# Substitutions in a nanobody directed at phosphoglycerate kinase

The target was a sequence annotated as phosphoglycerate kinase from Xanthomonadaceae, possibly a single domain of the protein. The binding site combined β-strands with a helical surface and a loop, and the binder was a nanobody (VHH) of 123 residues. All structures and binding effects described here came from computation, and none was measured.

Target sequence: MGLDMYAGKTRKSTVDETAVPIFYWRKHPDLHGWMFDLAKSRLGINEMRCFNKRPVFLTGGDLDRLEEAVRNGRLPKTEGYFFGESRLEEIDHDLAFIAGARHLMRDGWNVFYDSWF

Starting nanobody: QVQLQESGGGLVQPGGSLRLSCAASGFISDTSTMNWVRQAPGEGREWVSSIFVGPGTTYYADSVKGRFTIARDNVKNTLYLLMDSLKSDDTAVYYCARSSFILPGLIGFANSWGQGTQVTVSS

Computed backbone of the complex, before any changes:
Amino acid sequence: MGLDMYAGKTRKSTVDETAVPIFYWRKHPDLHGWMFDLAKSRLGINEMRCFNKRPVFLTGGDLDRLEEAVRNGRLPKTEGYFFGESRLEEIDHDLAFIAGARHLMRDGWNVFYDSWF
Amino acid sequence: QVQLQESGGGLVQPGGSLRLSCAASGFISDTSTMNWVRQAPGEGREWVSSIFVGPGTTYYADSVKGRFTIARDNVKNTLYLLMDSLKSDDTAVYYCARSSFILPGLIGFANSWGQGTQVTVSS
Repeated sequence: MGLDMYAGKTRKSTVDETAVPIFYWRKHPDLHGWMFDLAKSRLGINEMRCFNKRPVFLTGGDLDRLEEAVRNGRLPKTEGYFFGESRLEEIDHDLAFIAGARHLMRDGWNVFYDSWF
Repeated sequence: QVQLQESGGGLVQPGGSLRLSCAASGFISDTSTMNWVRQAPGEGREWVSSIFVGPGTTYYADSVKGRFTIARDNVKNTLYLLMDSLKSDDTAVYYCARSSFILPGLIGFANSWGQGTQVTVSS
């Protein structure tokens, strides 16, 4: 029980059974909140409960903004039932995600975030 | 600072079975991925299988699906690869690797590698 967070890759513009999981976080609510803000602006998802199991694709520009937020401690403080708390040791894990996601995008993949809570 | 040591390789006939082990020294976090990668003579490294440590979810290359099983013993901090129905094409040095990612397309992003164990499938 709790916030499980994934990234995946696909050659398609939508997520279906051919998508490949690539990355995992657990109980990192401030990253989840950053992704929710992206989903609000890009997908019109306005309630956290509606974001559950709703993938959002990332662009290179999104990764640039995410990296700046991660490095400067500016991920939005986010709470939810059983979300836990984000910890400082997540920074290196988040930066590893960003580097790998950029590599995949240069190789022609689309990268998305998804979650289960 | 995680060190990985593979064992269990050997010579086996086609159709045979082997179990590879990878003992990890040091902490393996729930956000880690553990991987098996193989390299046949004269070829690049080929991803075989991965497990996300936290949720325990497993993934396989198409070439080994249904024949190989990845497993992890959290208490022993040991990763396994159970290989059944071995074919000559499975001959390779098998490496254990720790990473943040599942490795297809991302082998250069592995954080730690073992020294490898030789599997030879020969009639």

Residues were numbered sequentially along each chain, without an antibody numbering scheme. The target's strands contributed Tyr6, Lys9 and Val20 through Arg26. Its helical surface comprised His93, Ala96, Phe97, Ala99, Gly100, Ala101, His103 and Leu104, and a loop supplied Trp109.

In the starting model, the nanobody's second complementarity-determining region (CDR2) lay against the strands, CDR1 touched the helix, and CDR3 spanned both. Every substitution was in the nanobody. Each mutant was made from and compared with the parent sequence, meaning the best design at that point, and its substitutions were carried forward only where stated.

## CDR2 and CDR3 around target Pro21 and Phe23

The mutant combining Tyr59 to Asp in CDR2 with Phe101 to Asn in CDR3 was predicted to bind far less avidly than the parent sequence. Tyr59 had rested on target Pro21, while Phe101 had lain between strand and helix, against target Ile22, Phe23, Ala96, Phe97 and Gly100. The mutant could not be placed reliably on the target. Small polar side chains probably covered these nonpolar surfaces poorly, although the effects of the two substitutions could not be separated.

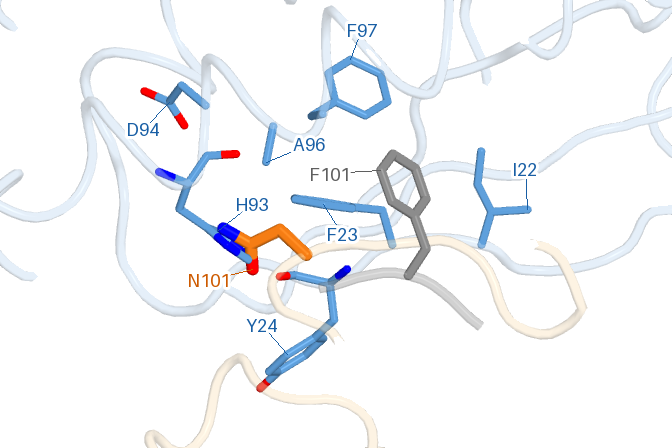
Phe101 to Asn, overlaid on the parent pose near target Ile22, Phe23, Ala96 and Phe97, with the old side chain gray, the new one orange and target residues blue. The close-ups each come from a single predicted structure, whose polar contacts are dashed; the discussion ignores those that don't recur across predictions.

Ser100 to His with Asn111 to Asp, both in CDR3, was classified by prediction as affinity-neutral. His100 kept the serine's contact with target Phe23, extended to target His93 and Ala96, and formed a hydrogen bond with His93. Binder position 111 had no persistent partner before or after. The added contacts brought no evident net benefit in this pairing.

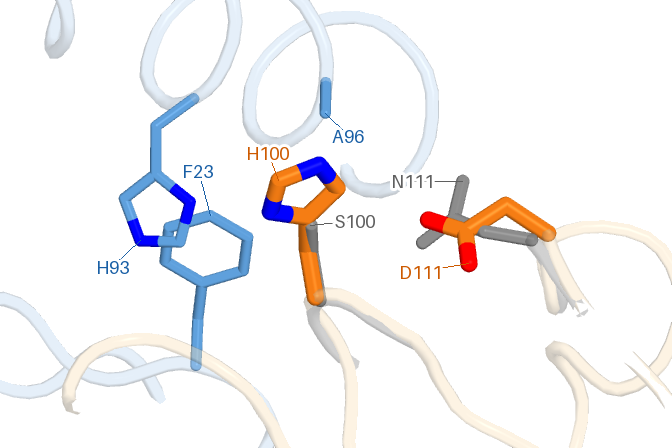
Ser100 to His and Asn111 to Asp, with target Phe23, His93 and Ala96.

With Ser100 to Tyr and Leu106 to Val in CDR3, binding was expected to decrease relative to the parent sequence. Ser100 had touched target Phe23, and Leu106 had lain against target His103 and Leu104. No dependable binding geometry emerged for the mutant. The shorter valine may have lost its reach to the helix, or the tyrosine may have fitted poorly.

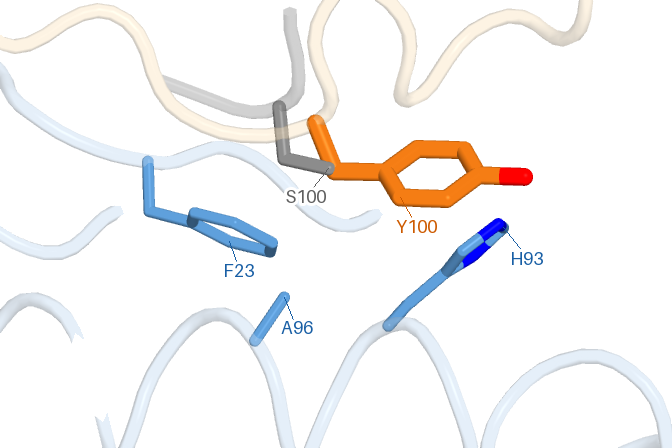
Ser100 to Tyr beside target Phe23, His93 and Ala96.

## CDR1 and CDR2 around target Tyr24

Predicted binding after Gly54 to Thr in CDR2 was far worse than that of the parent sequence. The glycine had only grazed target Tyr24, and the mutant's placement was uncertain, so lost contacts did not explain the result. Glycine permits backbone angles and close approaches that a β-branched residue does not, and the loop may have depended on either.

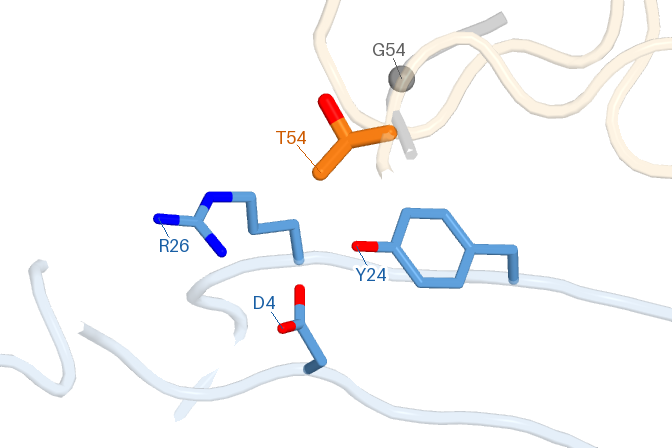
Gly54 to Thr near target Asp4, Tyr24 and Arg26.

The Phe52 to Ile mutant, also in CDR2, was predicted to bind about as avidly as the parent sequence. The phenyl ring had covered target Tyr6 and Pro21 through Tyr24, whereas isoleucine reached only Tyr24. Elsewhere, binder Thr31 gained contact with target Tyr24 and binder Leu106 with target Ile22, while binder Gly105 and Leu106 lost their interactions with target His103. This rearrangement may have offset the smaller footprint of a side chain that remained hydrophobic.

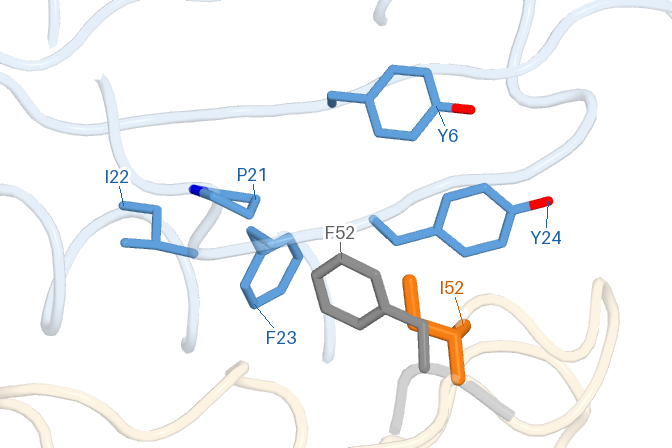
Phe52 to Ile with target Tyr6 and Pro21 through Tyr24.

Thr31 to Tyr in CDR1 with Pro55 to Leu in CDR2 was computed to be affinity-reducing. Thr31 had contacted target His93 and Pro55 had sat against target Tyr24, but the mutant gave no trustworthy model of the complex. Crowding by the larger side chains or loss of proline's constraint on the loop could have contributed.

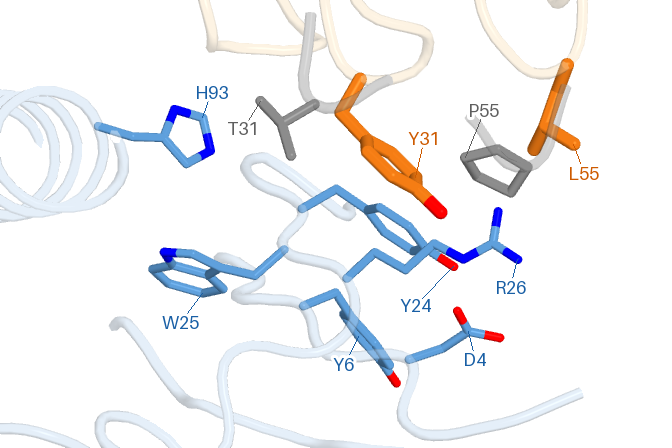
Thr31 to Tyr and Pro55 to Leu, with target Tyr6, Tyr24, Trp25 and His93.

## CDR3 along the target helix

Once Leu106 to Tyr and Phe109 to Asn were introduced into CDR3, binding was expected to fall far below that of the parent sequence. The original residues had formed a hydrophobic cover over the helix, Leu106 on target His103 and Leu104, and Phe109 on target Ala99, Gly100 and His103. Alanine and glycine leave a shallow surface on which a ring can lie, and asparagine would probably cover it poorly. The mutant's position remained unresolved, however, and neither substitution was tested alone.

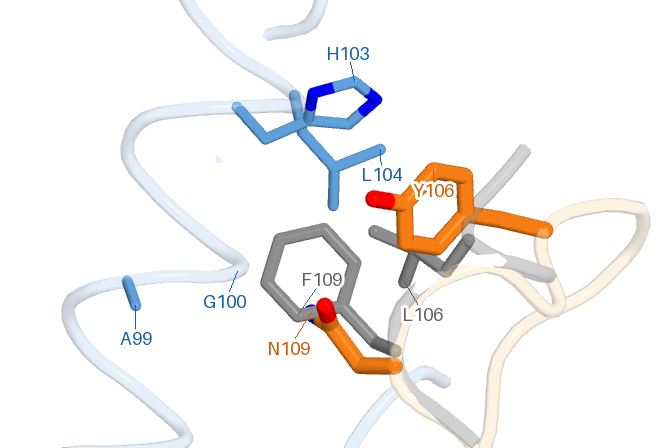
Leu106 to Tyr and Phe109 to Asn, overlaid on the parent pose beside target Ala99, Gly100, His103 and Leu104.

Modelled binding after Ser100 to Asn was better than that of the parent sequence. Asn100 retained the contact with target Phe23 and added both packing and a hydrogen bond to target His93. The longer amide side chain plausibly suited a position between an aromatic strand residue and a polar helix residue. Histidine had made similar contacts without a net gain when paired with Asn111 to Asp, so the hydrogen bond was not a complete explanation. This mutant became the parent sequence.

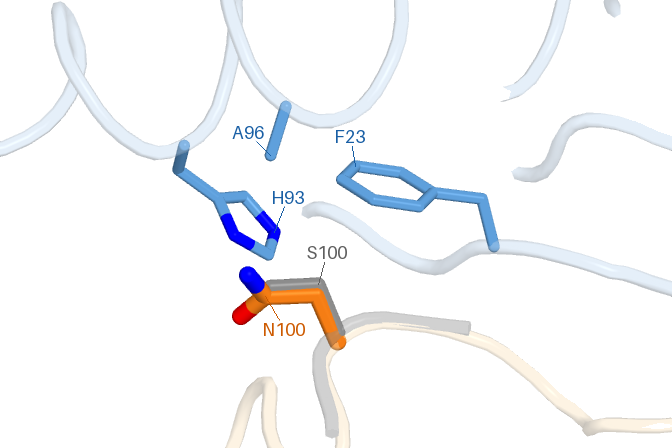
Ser100 to Asn beside target Phe23, His93 and Ala96.

## CDR3 near target Lys9 and the flank of CDR2

The mutant carrying Thr57 to Ser in CDR2 and Gly105 to Asp in CDR3 was predicted to bind far more avidly than the parent sequence. Asp105 preserved the backbone hydrogen bond to target His103, formed a salt bridge with target Lys9 and packed against target Trp109, although it also approached the like charge of target Asp107. Binder Phe52 regained a contact with target Pro21 seen in the starting model. Position 57 made no lasting contact in either form, so the new charge pair was the likelier source of the gain, though it was not isolated. Both substitutions were carried forward.

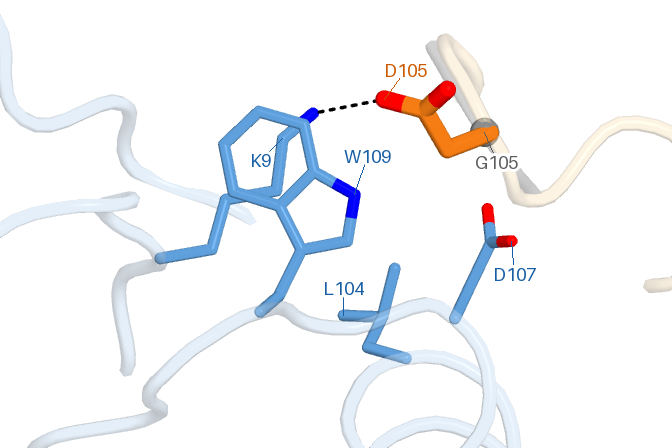
Gly105 to Asp among target Lys9, Leu104, Asp107 and Trp109.

Thr58 to Ala in CDR2 with Pro104 to Glu in CDR3 was classified by prediction as affinity-enhancing. The proline had only brushed target Lys9 in the parent, whereas the glutamate formed a salt bridge with it. Neither residue at position 58 engaged the target steadily. Packing was lost between binder Thr31 and target Tyr24 and between binder Ile102 and target Ile22, as was the backbone hydrogen bond from binder Asp105 to target His103. Another carboxylate beside the lysine may have outweighed these losses, although an indirect effect of Ala58 was possible. Both substitutions entered the parent sequence.

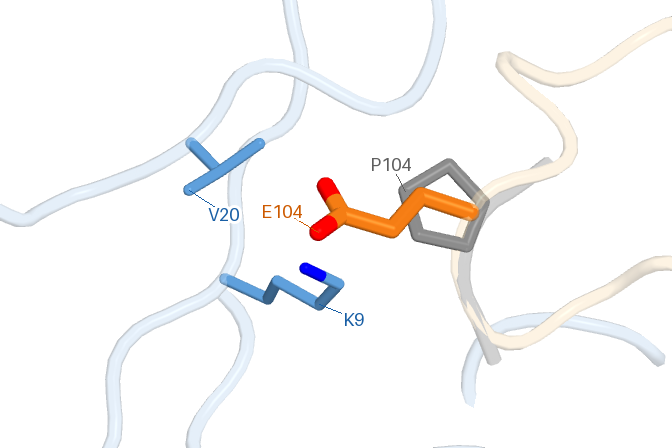
Pro104 to Glu with target Lys9 and Val20.

With Ile107 to Leu in CDR3, binding was expected to stay level with the parent sequence. Neither side chain held a stable contact with the target, consistent with a conservative exchange outside the contact surface. Isoleucine was retained.

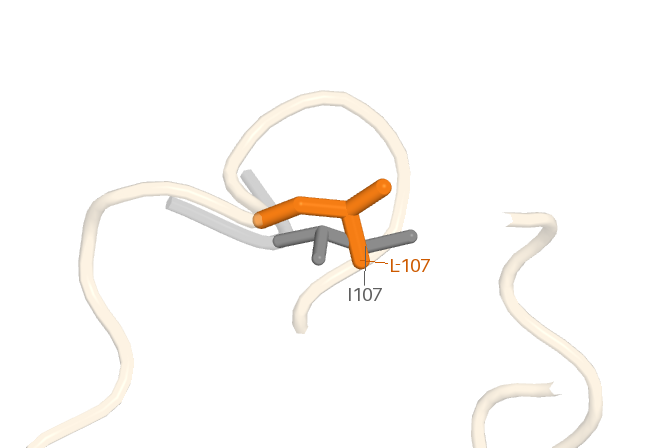
Ile107 to Leu, with no target residue near enough to be drawn.

## CDR3 between strand and helix

Predicted binding after Asn100 to Ser and Leu106 to Tyr was worse than that of the parent sequence. Serine kept target Phe23 but gave up His93, including the hydrogen bond, and Ala96. Leu106 had contacted target Gly100, His103 and Leu104, of which tyrosine kept only His103. Neighboring contacts also shifted, with binder Phe101 exchanging target Ala96 for Leu104 and binder Phe109 losing target Ala99. Reversal of the earlier gain at position 100 probably contributed, leaving the tyrosine's share uncertain.

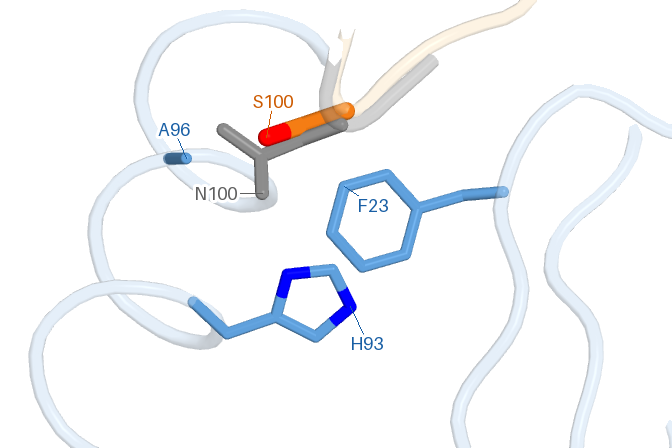
Asn100 to Ser beside target Phe23, His93 and Ala96.

The mutant with Asp105 to Glu and Phe109 to Gln was predicted to bind less avidly than the parent sequence. Glu105 maintained the salt bridge to target Lys9 and made hydrogen bonds to target His103 and Trp109, while lying near the negative charge of target Asp107. Gln109, in contrast, lost the ring's packing against target Ala99, Gly100 and His103 and found no steady replacement. Uncovering the helix seemed the more likely cause, and the added polar contacts did not rescue the pair.

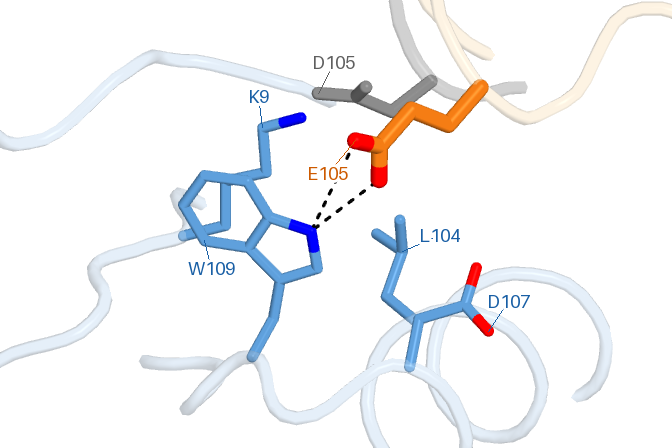
Asp105 to Glu among target Lys9, Leu104, Asp107 and Trp109.

Asn100 to Trp with Phe101 to Met was computed to be roughly affinity-neutral. Tryptophan covered target Phe23, His93 and Ala96 as asparagine had, but without the hydrogen bond. Methionine kept target Phe23 and Ala96 while losing Ile22, Phe97 and Gly100. The broad indole may have compensated for the slimmer methionine, suggesting that this region accepted more than one hydrophobic arrangement. The parent sequence was unchanged.

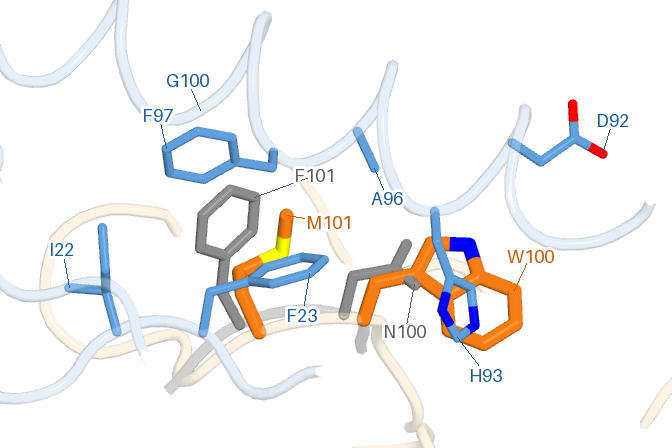
Asn100 to Trp and Phe101 to Met, with target Ile22, Phe23, His93, Ala96 and Phe97.

Once Phe101 to Asp and Leu106 to Phe were introduced, binding was expected to decrease sharply relative to the parent sequence. Phe101 had bridged strand and helix, and Leu106 had covered target Gly100, His103 and Leu104. The mutant's contacts could not be assigned with confidence. Burying a carboxylate beside target Ile22, Phe23 and Phe97 would be costly, a reading consistent with the earlier mutant containing Asn101, although the bulkier Phe106 may also have interfered.

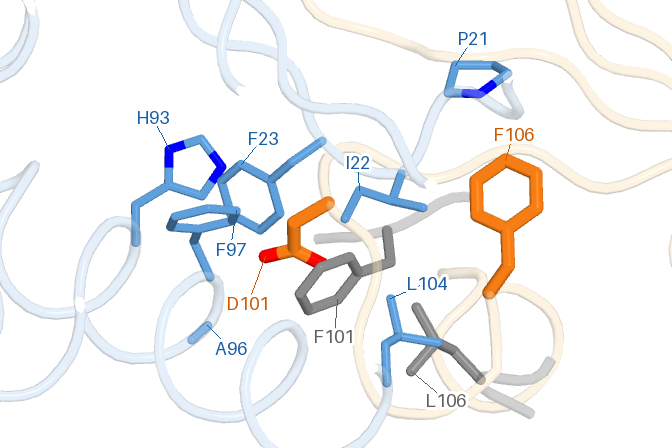
Phe101 to Asp and Leu106 to Phe, with target Ile22, Phe23, Ala96, Phe97 and Leu104.

## CDR2 on the target strands

Modelled binding after Phe52 to Val was worse than that of the parent sequence. Valine retained target Tyr24 but lost Tyr6 and Pro21 through Phe23. Binder Thr31 gained target Tyr24 and Trp25, and binder Ile102 gained target Ile22. Isoleucine had been tolerated at position 52 with the same reduced footprint, so those contacts alone did not explain the difference. Valine's smaller volume or the changed parent sequence may have mattered.

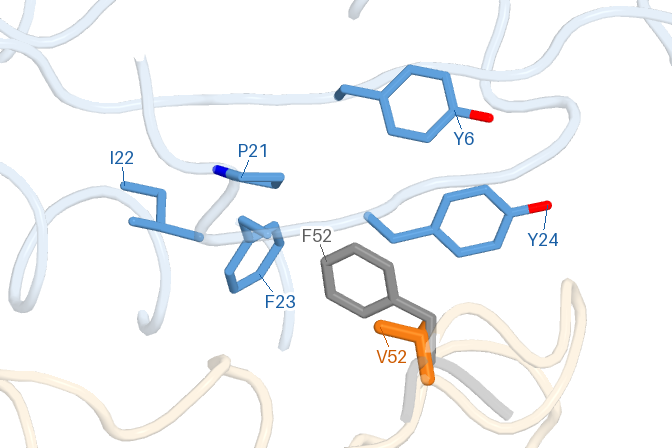
Phe52 to Val with target Tyr6 and Pro21 through Tyr24.

The Phe52 to Lys mutant was predicted to bind far less avidly than the parent sequence. In place of the ring's broad packing, lysine made only glancing contact with target Pro21 and Tyr24. The disturbance extended to CDR3, where Asn100 lost its hydrogen bond to target His93 and its contact with target Ala96, and Asp105 no longer packed against target Lys9. A flexible, charged side chain appeared poorly matched to this largely nonpolar surface.

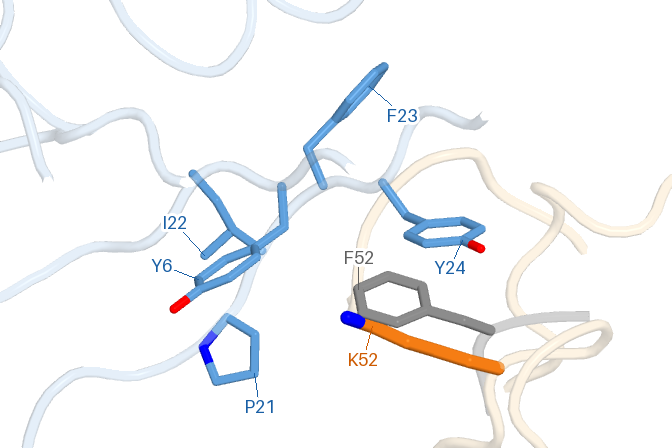
Phe52 to Lys with target Tyr6 and Pro21 through Tyr24.

Tyr59 to Leu was classified by prediction as affinity-neutral. Leucine rested on target Pro21 as tyrosine had, while the packing of binder Ile102 moved from target Pro21 to Ile22. An aliphatic side chain therefore seemed sufficient at position 59, but the substitution was not carried forward.

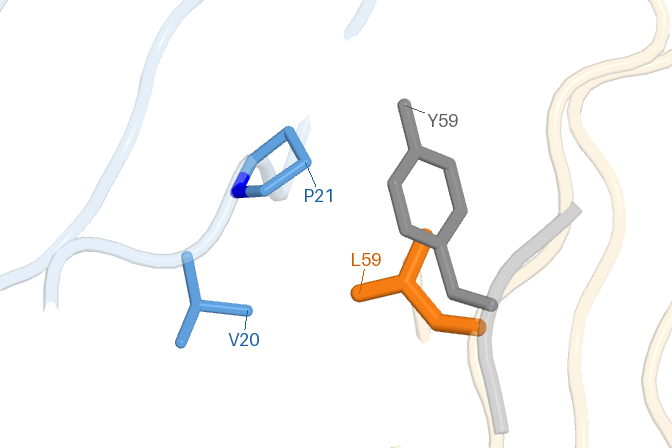
Tyr59 to Leu beside target Val20 and Pro21.

## The whole interface

The best design carried Thr57 to Ser, Thr58 to Ala, Ser100 to Asn, Pro104 to Glu and Gly105 to Asp. It was predicted to bind far better than the starting nanobody, and its interface was modelled with confidence.

Final nanobody: QVQLQESGGGLVQPGGSLRLSCAASGFISDTSTMNWVRQAPGEGREWVSSIFVGPGSAYYADSVKGRFTIARDNVKNTLYLLMDSLKSDDTAVYYCARSNFILEDLIGFANSWGQGTQVTVSS

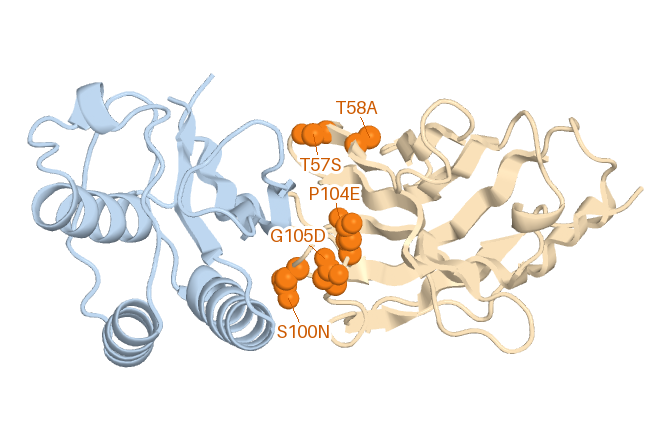
The final complex, with the target pale blue, the nanobody pale orange and the side chains that differ from the start shown as orange spheres.

The predictions favored a hydrophobic center spanning the target's strands and helix. Binder Phe52 covered the strands, flanked by Pro55 and Tyr59, while Phe101 lay between strand and helix, and Leu106 and Phe109 covered the helix. The backbone of binder Ile102 formed a hydrogen bond with that of target Ile22. Some nonpolar alternatives were tolerated, namely Leu59, Ile52 in the starting background, and Met101 together with Trp100.

Around that center, the predictions favored polar groups matched to particular partners: asparagine at binder position 100 for target His93, and acidic residues at positions 104 and 105 for target Lys9. Each acidic residue arrived with a CDR2 substitution, so its individual benefit remained an inference.

Among single substitutions, the predictions disfavored valine and especially lysine at binder position 52, as well as threonine in place of Gly54. Paired substitutions argued less directly against polar or charged residues at positions 101 and 109, against replacing Leu106, and against enlarging Thr31 and Pro55 together. Overall, the favored binder kept its nonpolar packing and its CDR2 glycine while presenting negative charge to target Lys9.